Engineer: The target is myotubularin related protein 7: MEHIRTPKVENVRLVDRVSPKKAALGTLYLTATHVIFVENSPDTRKETWILHSQISTIEKQATTATGCPLLIRCKNFQIIQLIIPQERDCHDVYISLIRLARPGS

The starting antibody Fv, numbered sequentially along each chain, is: VH: EVQLQQSGAELVRPGASVKLSCTASGFTDTIHFIHWVKQRPEQGLEWIGRIDTGSGSTEYDPSFQGKATITADTSSNTAYLELSSLTSEDTAVYYCTRPSIENLILRLYWGQGTSVTVSS VL: DIQMTQSPASLSASVGETVTITCRASGNINRILAWYQQKQGKSPQLLVYNAKSLADGVPSRFSGSGSGTQYSLKINSLQPEDFGSYYCQHYYLSSPLTFGGGTKLEVK

This is the structural model for those sequences.
Amino acid sequence: MEHIRTPKVENVRLVDRVSPKKAALGTLYLTATHVIFVENSPDTRKETWILHSQISTIEKQATTATGCPLLIRCKNFQIIQLIIPQERDCHDVYISLIRLARPGS
Amino acid sequence: EVQLQQSGAELVRPGASVKLSCTASGFTDTIHFIHWVKQRPEQGLEWIGRIDTGSGSTEYDPSFQGKATITADTSSNTAYLELSSLTSEDTAVYYCTRPSIENLILRLYWGQGTSVTVSS
Amino acid sequence: DIQMTQSPASLSASVGETVTITCRASGNINRILAWYQQKQGKSPQLLVYNAKSLADGVPSRFSGSGSGTQYSLKINSLQPEDFGSYYCQHYYLSSPLTFGGGTKLEVK
Repeated sequence: MEHIRTPKVENVRLVDRVSPKKAALGTLYLTATHVIFVENSPDTRKETWILHSQISTIEKQATTATGCPLLIRCKNFQIIQLIIPQERDCHDVYISLIRLARPGS
Repeated sequence: EVQLQQSGAELVRPGASVKLSCTASGFTDTIHFIHWVKQRPEQGLEWIGRIDTGSGSTEYDPSFQGKATITADTSSNTAYLELSSLTSEDTAVYYCTRPSIENLILRLYWGQGTSVTVSS
Repeated sequence: DIQMTQSPASLSASVGETVTITCRASGNINRILAWYQQKQGKSPQLLVYNAKSLADGVPSRFSGSGSGTQYSLKINSLQPEDFGSYYCQHYYLSSPLTFGGGTKLEVK
């Protein structure tokens, strides 16, 4: 069993890198194969799925007043930036992704 | 074990309404989504809609807006599908399905289906 | 919205034959694809998730493959219990579920 300490994290913001002030609030889920972000909006169908094998780098940035930034770069040059409200959750997600995605291999 | 148990078969008249149920048991994850799917005789699978049982939010396929109403009762882990103004086009088997993440594996579990027959 | 095109719509084969069923997605679905078997009068039964992972209890004669927009289900050495309908599905947690049109596999 992979040791995932936090398989679900609420109140995560997905930052729109084109319009950074338009961050989507949602819930982050981790599986053995994907990172999944589901926007909290009641009538939205926006889900972002990232296959672990497509992740090239994962960077945990310094925690700020708005939360802990986590930057995921994909092999197709897609960049996903998450802001996780609690540092402990951000650390747990980061460690889990490093083990599941094995970036740099 | 995980289970989605659906209510029994319905034989109803045109113009009536029917309310189907789907009760979840044995799930240990915190995923709150229940989807409903329609399958007419000898036809494929059609998505009707989904409820987030945690927030109560719903989403419907446009072709089912006005036809279907999805509700839930979290105290009994039950989701409901109500179909109104029934016609012969509503004769089908109706399934509930629920995503689950157990041991990092995401799968959709299915109920056994409820047959609805609309007979004039 | 992603649309799934499944082919063939029907297929006749004999016990012992190998068959392949395909699904094409209108856009890249990153292996977010499941295959189901459905026997008459029963709910769909999961065969494959994440494009190529076999569900528990599914015989190794079933295999899934594909990436991007093209996916396949292969059944080696058909057994009598394998006849029925097969569906591919692009799936989500909360977003609409999308199904292929289905393949009816019949004994020749």

Analyst: All structures and binding changes here come from a model's predictions for each mutant, not from measurements.

Engineer: What does heavy R50L with light Y92V/P96G do? Heavy Arg50 has no steady contact, light Tyr92 packs on the target's Glu47 and Trp49, and light Pro96 on its Arg45.

Analyst: The mutant is predicted to bind more weakly. Light Val92 only grazes Glu47, heavy Leu50 grazes Arg45, and light Gly96 loses contact. The smaller CDR-L3 residues probably cover too little surface.

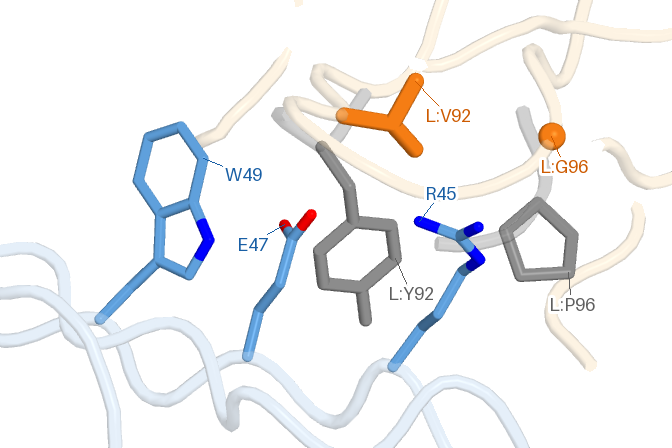
Light Y92V/P96G near target Arg45, Glu47 and Trp49, with old side chains gray, new ones orange and target residues blue. Dashes in these pictures mark polar contacts in a single prediction; the description keeps to bonds found in a majority of the models.

Engineer: And light N30F/Y92R/L97W, again replacing light Tyr92? Light Asn30 brushes target His34 and Leu51, while light Leu97 has no steady contact.

Analyst: These edits are predicted to strengthen binding, giving a new incumbent. Light Arg92 forms a salt bridge with Glu47, light Phe30 makes a backbone hydrogen bond to His34, and light Trp97 stays clear. Charge pairing plausibly helps, though no edit is isolated.

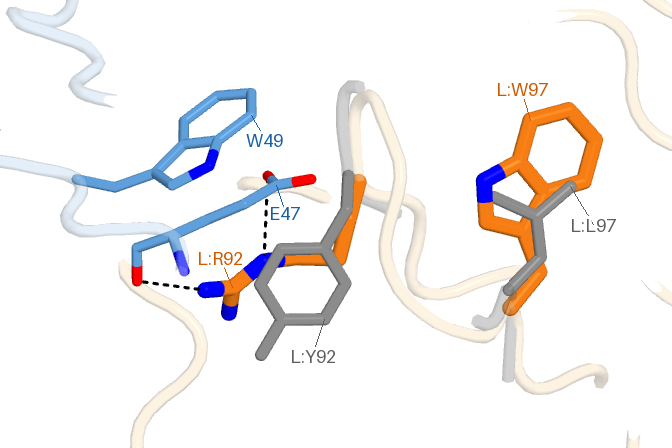
Light Y92R/L97W with target Glu47 and Trp49.

Engineer: What about heavy L106G with light F30I/L93F? Heavy Leu106 rests on target Trp49, light Phe30 bonds to His34, and light Leu93 covers Tyr29, Ile36 and Val38.

Analyst: I expect a weaker binder. Light Ile30 keeps the bond and reaches Trp49, but heavy Gly106 leaves Trp49, and light Phe93 trades Tyr29 for Glu47 and Trp49. The ring may fit that hydrophobic patch less well.

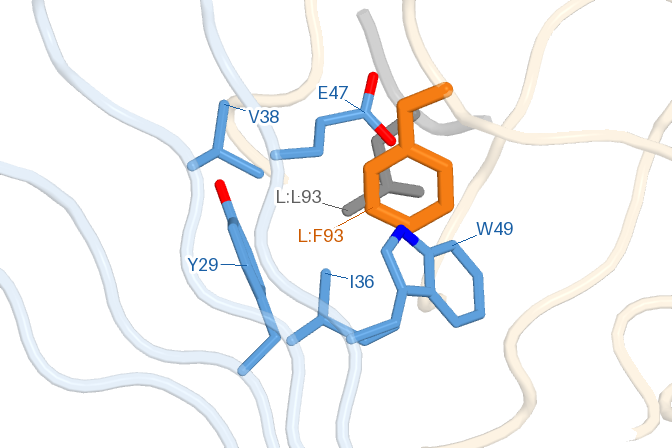
Light L93F among target Tyr29, Ile36, Val38 and Trp49.

Engineer: Next is heavy L104V with light R92E/S95N. Heavy Leu104 packs on target Ile4, Leu30, Thr31 and Ala32, and light Arg92 and Ser95 both bond to Glu47.

Analyst: That is predicted to weaken binding. Light Glu92 puts a negative charge beside Glu47, probably repelling it. Light Asn95 loses its hydrogen bonds there, and the shorter heavy Val104 misses Leu30.

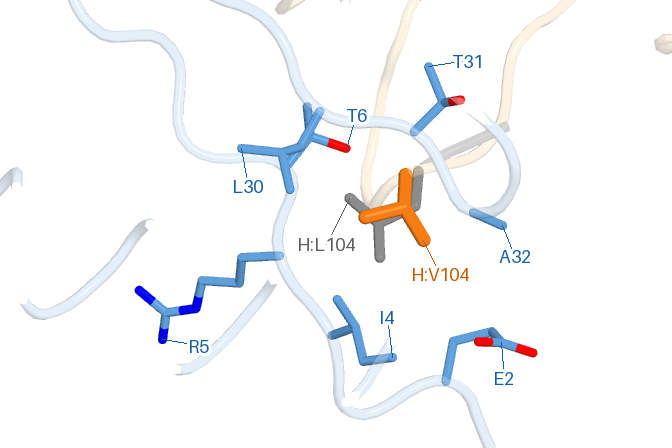
Heavy L104V beside target Ile4, Leu30, Thr31 and Ala32.

Engineer: How does heavy E59L with light R31K/L93P fare? Heavy Glu59 pairs with target Arg45, light Arg31 skims Leu51, and light Leu93 also bonds to Glu47 through its backbone.

Analyst: It is predicted to be severely damaging, and the model cannot place the antibody reliably. Leucine cannot form a salt bridge, and proline lacks a backbone NH, so either could be responsible.

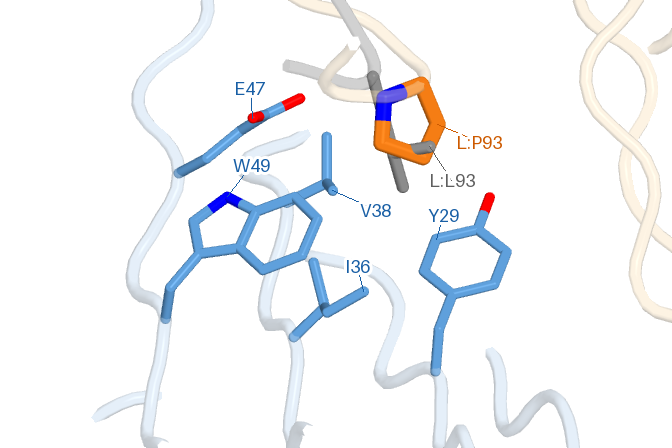
Light L93P with target Tyr29, Ile36, Val38 and Glu47.

Engineer: Suppose we take heavy E59D with light S94K? Heavy Glu59 holds target Arg45, and light Ser94 hydrogen-bonds to Glu47.

Analyst: This pair is predicted to bind more tightly and becomes the incumbent. Heavy Asp59 keeps the salt bridge, and neighbouring heavy Tyr60 gains a backbone bond to Arg45. Light Lys94 lies along Val38 and bonds to the backbone of Glu39, Ser41 and Thr44. Its long, amine-tipped side chain seems suited to that loop's carbonyls.

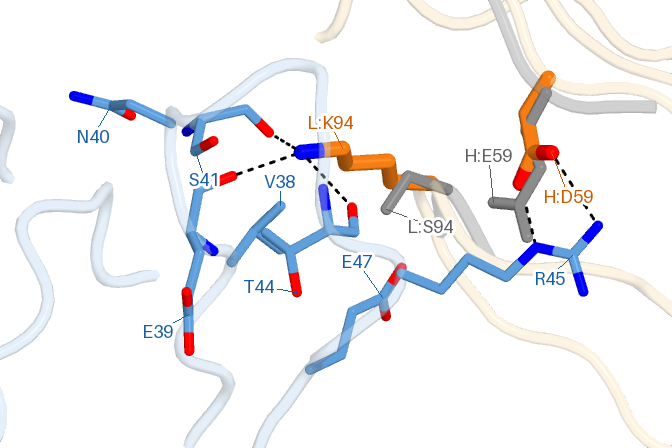
Light S94K and heavy E59D near target Glu39, Ser41, Thr44 and Arg45.

Engineer: What of light Y91N/L93Y? Light Tyr91 just reaches target Trp49, and light Leu93 sits on the hydrophobic patch.

Analyst: A much weaker binder is expected, with no dependable pose. Tyrosine may be too bulky for the patch, although the other edit could contribute.

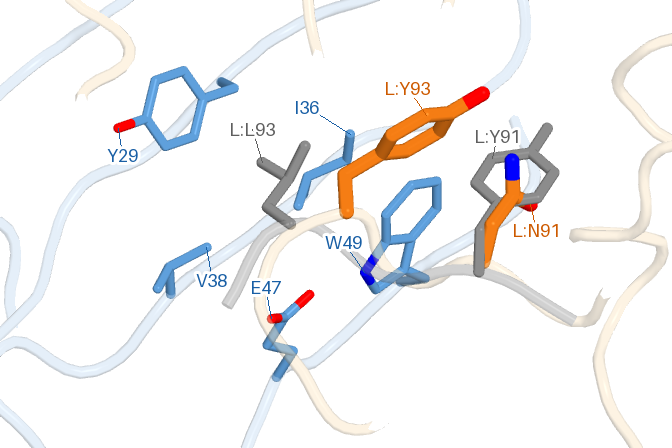
Light Y91N/L93Y laid onto the earlier pose, near target Tyr29, Ile36 and Trp49.

Engineer: And heavy T30S with light I32M? Heavy Thr30 bonds to and packs on target Lys8, and light Ile32 packs on His34 and Trp49.

Analyst: Binding is predicted to weaken sharply. The antibody shifts, and neither new residue holds a steady contact. Perhaps branched isoleucine braces that surface better than flexible methionine.

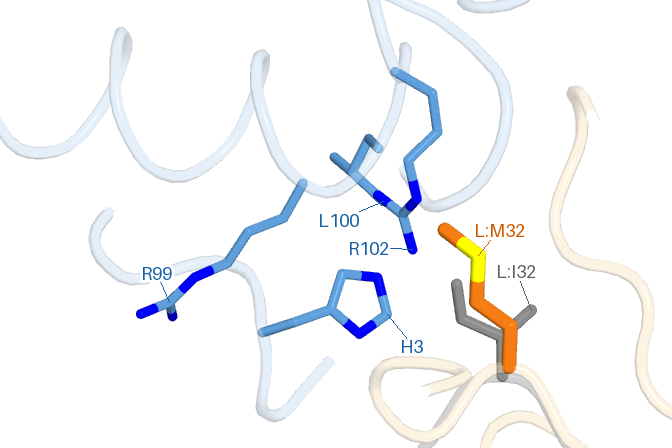
Light I32M, with the old binder laid onto the new pose, near target His3, Arg99, Leu100 and Arg102.

Engineer: Then heavy F33S/L104I? Heavy Phe33 grazes target Val38, and heavy Leu104 now spans Met1, Ile4, Leu30, Thr31 and Ala32.

Analyst: The mutant is predicted to bind far more weakly. Heavy Ser33 loses contact, heavy Ile104 gives up packing on Leu30 and Ala32, and heavy Thr30 loses its bonds to Lys8. Altered shapes may unsettle the heavy-chain loops.

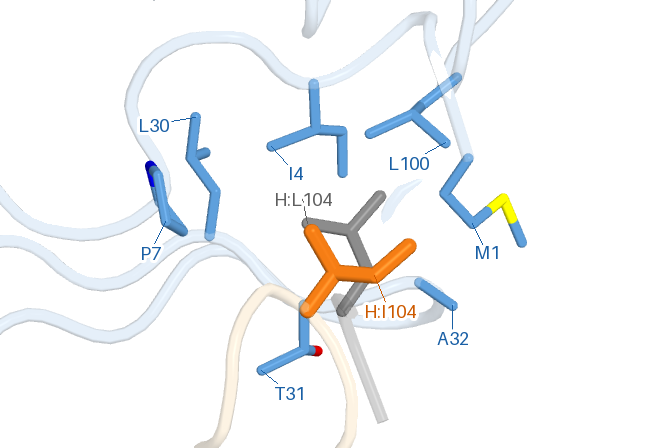
Heavy L104I among target Met1, Ile4, Leu30 and Ala32.

Engineer: What happens with heavy T30I/L104G and light N50R? Heavy Thr30 holds target Lys8, heavy Leu104 packs around Ile4, and light Asn50 bonds to Thr33.

Analyst: They are predicted to be very damaging. Heavy Ile30 gains packing on Pro7 and Tyr29, but light Arg50 only brushes Thr33, and heavy Gly104 retains just a backbone bond to Ala32. Losing the leucine's packing is a likely cost.

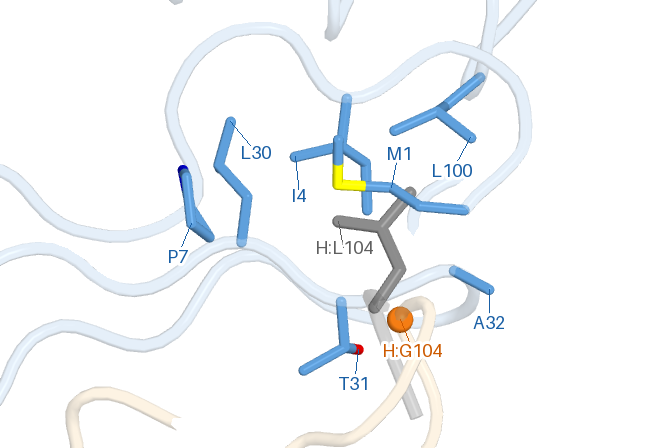
Heavy L104G near target Ile4, Leu30, Thr31 and Ala32.

Engineer: How about heavy T30D with light L33V/L93M? Heavy Thr30 meets target Lys8, light Leu33 has no steady contact, and light Leu93 covers the patch.

Analyst: These are predicted to be tolerated, with little change, so the incumbent stays. Heavy Asp30 pairs with Lys8 but approaches Glu10, effects that may cancel. Light Met93 keeps Tyr29 and Val38 while missing Ile36.

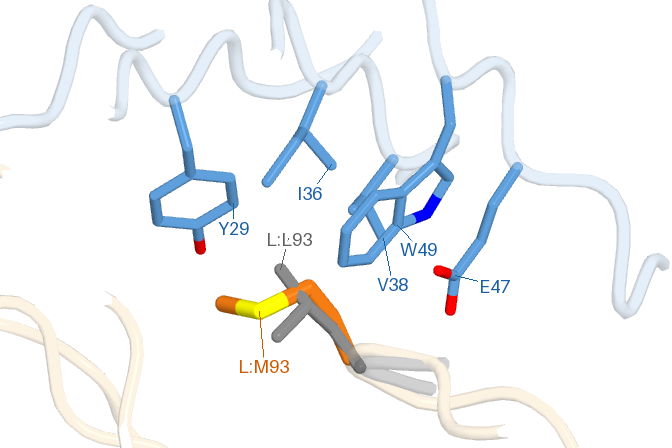
Light L93M with target Tyr29, Ile36 and Val38.

Engineer: And heavy T30S with light F30E? Heavy Thr30 bonds to target Lys8, while light Phe30 bonds to His34 and packs on Leu51.

Analyst: Predicted binding is about unchanged, and the edits are not kept. Both positions lose side-chain contacts but preserve their backbone bonds, which may matter more. This also points to light I32M as the likelier cause of the earlier shift.

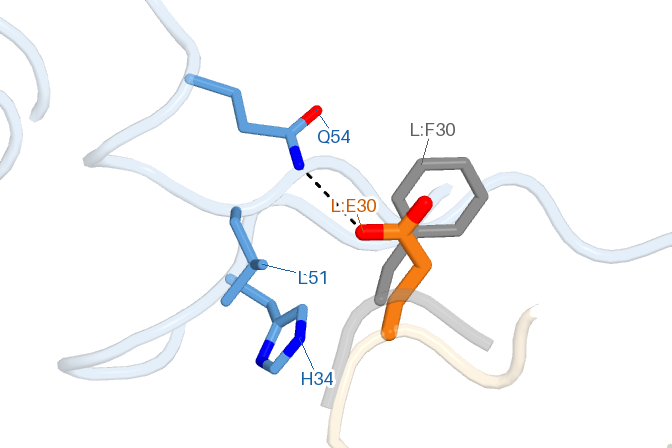
Light F30E beside target His34 and Leu51.

Engineer: What about heavy G54E/L108P with light L93M? Neither heavy residue steadily touches the target, and light Leu93 packs on its Tyr29, Ile36 and Val38.

Analyst: The combination is predicted to be advantageous and takes over as incumbent. Light Met93 keeps those contacts, heavy Pro108 makes none, and heavy Glu54 sits near the like-charged Glu10. Elsewhere, heavy Leu106 gains Thr31, light Phe30 gains Trp49, and light Lys94 gains Arg45. The edited residues' own contacts don't explain the improvement.

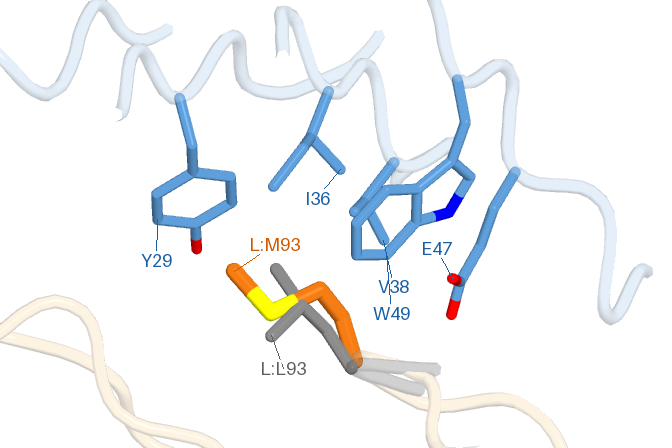
Light L93M against target Tyr29, Ile36, Val38 and Glu47.

Engineer: Consider heavy I101Q/L106R with light F30S. Heavy Ile101 and Leu106 pack on target Thr31, while heavy Leu106 and light Phe30 touch Trp49.

Analyst: I expect a far weaker binder, and no trustworthy pose emerges. Polar replacements throughout probably strip away the hydrophobic cover of this surface.

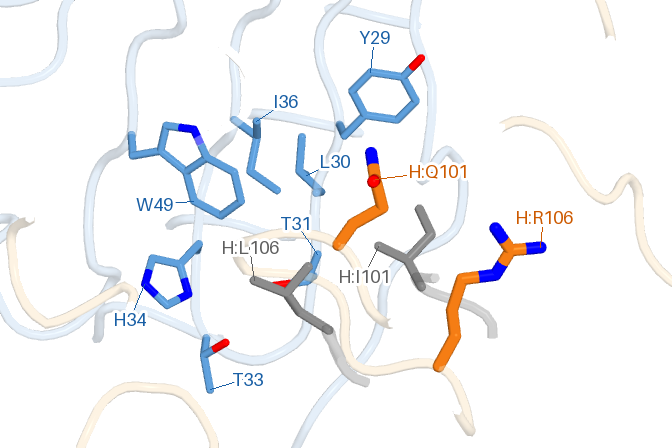
Heavy I101Q/L106R laid onto the earlier pose, near target Thr31 and Trp49.

Engineer: And light F30Y/R92E/K94L? Light Phe30 packs on target Trp49 and Leu51, light Arg92 pairs with Glu47, and light Lys94 bonds to the loop's backbone.

Analyst: This is predicted to weaken binding greatly. Light Tyr30 preserves the contacts, but light Glu92 faces Glu47's like charge, and light Leu94 cannot bond to Glu39, Ser41 or Thr44. Losing both positive groups is the likely problem.

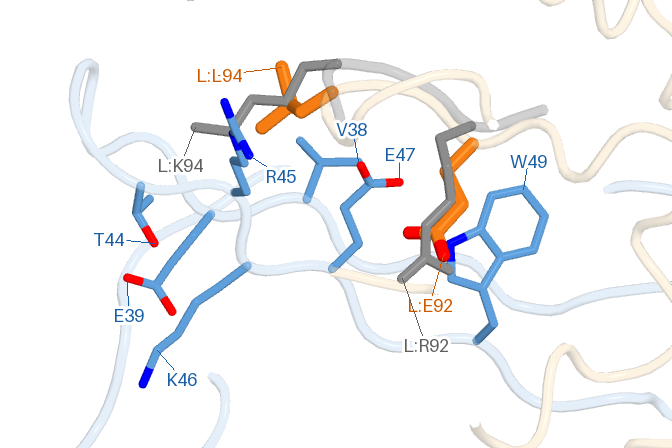
Light R92E/K94L near target Glu39, Thr44 and Glu47.

Engineer: What does heavy L104F with light R31F/S95V give? Heavy Leu104 packs on target Ile4, light Arg31 on Leu51, and light Ser95 bonds to Arg45 and Glu47.

Analyst: It is predicted to bind more weakly. Heavy Phe104 adds Met1 and Pro7, and light Phe31 keeps Leu51. Light Val95 lacks serine's hydroxyl, and the extra packing may not repay the lost hydrogen bonds.

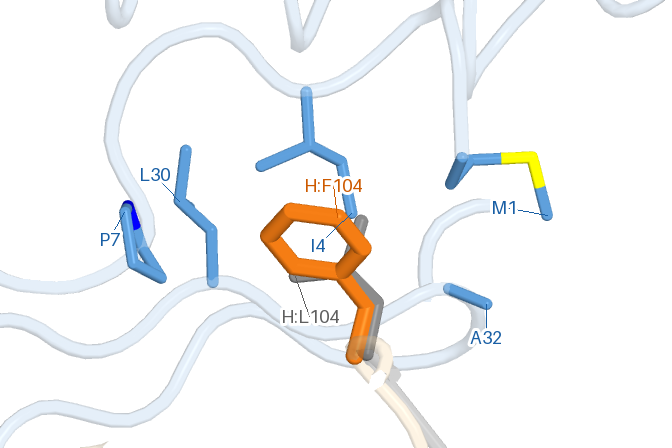
Heavy L104F beside target Met1, Ile4 and Pro7.

Engineer: How does heavy T30D/N103G do? Heavy Thr30 now makes only a backbone bond to target Lys8, and heavy Asn103 has no steady contact.

Analyst: Binding is predicted to stay much the same, so the incumbent stands. Heavy Gly103 stays clear, and heavy Asp30's salt bridge to Lys8 again seems offset by Glu10.

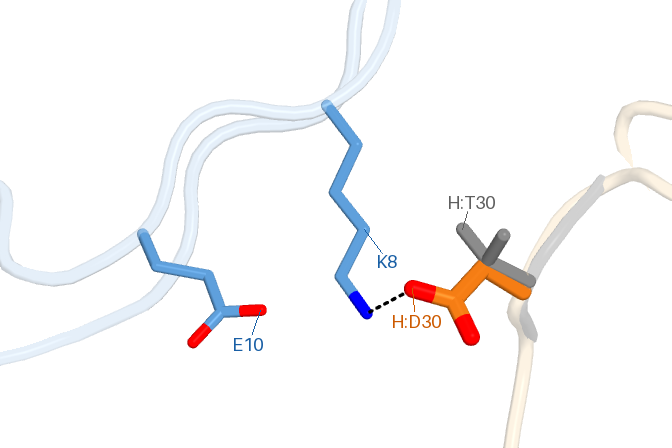
Heavy T30D with target Lys8 and Glu10.

Engineer: And heavy I101R/L106I? Both old residues pack on target Thr31, and heavy Leu106 also on Trp49.

Analyst: The pair is predicted to be highly damaging, leaving the pose uncertain. Arginine may be too large and polar here, though isoleucine's different branching could also matter.

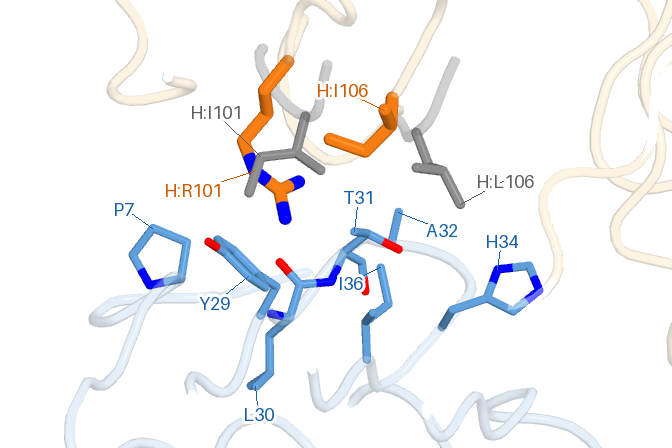
Heavy I101R/L106I laid onto the earlier pose, near target Tyr29, Thr31 and His34.

Engineer: Which design comes out best?

Analyst: The incumbent, with heavy G54E/E59D/L108P and light N30F/Y92R/L93M/S94K/L97W. It is predicted to bind far more tightly than the start, with a confidently modelled interface: VH: EVQLQQSGAELVRPGASVKLSCTASGFTDTIHFIHWVKQRPEQGLEWIGRIDTESGSTDYDPSFQGKATITADTSSNTAYLELSSLTSEDTAVYYCTRPSIENLILRPYWGQGTSVTVSS VL: DIQMTQSPASLSASVGETVTITCRASGNIFRILAWYQQKQGKSPQLLVYNAKSLADGVPSRFSGSGSGTQYSLKINSLQPEDFGSYYCQHYRMKSPWTFGGGTKLEVK

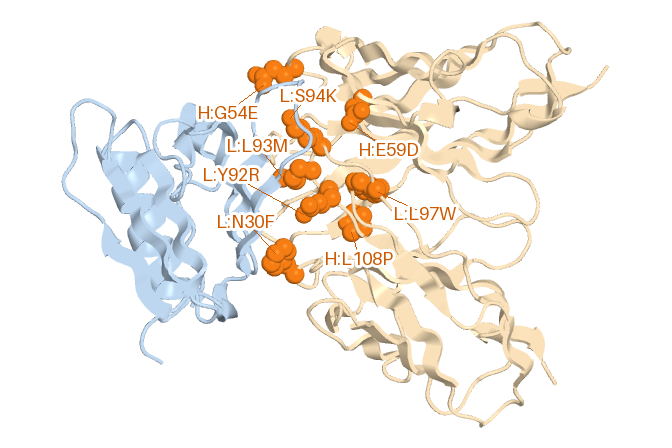
The final complex, with the target pale blue, the binder pale orange and changed side chains as orange spheres.

Engineer: So what does this target want?

Analyst: The predictions favor arginine at light 92 for target Glu47, lysine at light 94 for the Glu39 to Thr44 loop, serine at light 95 for hydrogen bonding, and an acid at heavy 59 for Arg45. They favor leucine or methionine at light 93 over Tyr29, Ile36 and Val38, and keeping light Ile32 and heavy Ile101, Leu104 and Leu106 against the surface from Ile4 through Thr31 to Trp49. Position 30 in either chain accepts some variety while its backbone bond survives. Since the edits came in groups, individual blame is inferred, but the predictions argue against an acid at light 92, rings at light 93, and polar or shortened replacements for those CDR-H3 hydrophobic residues.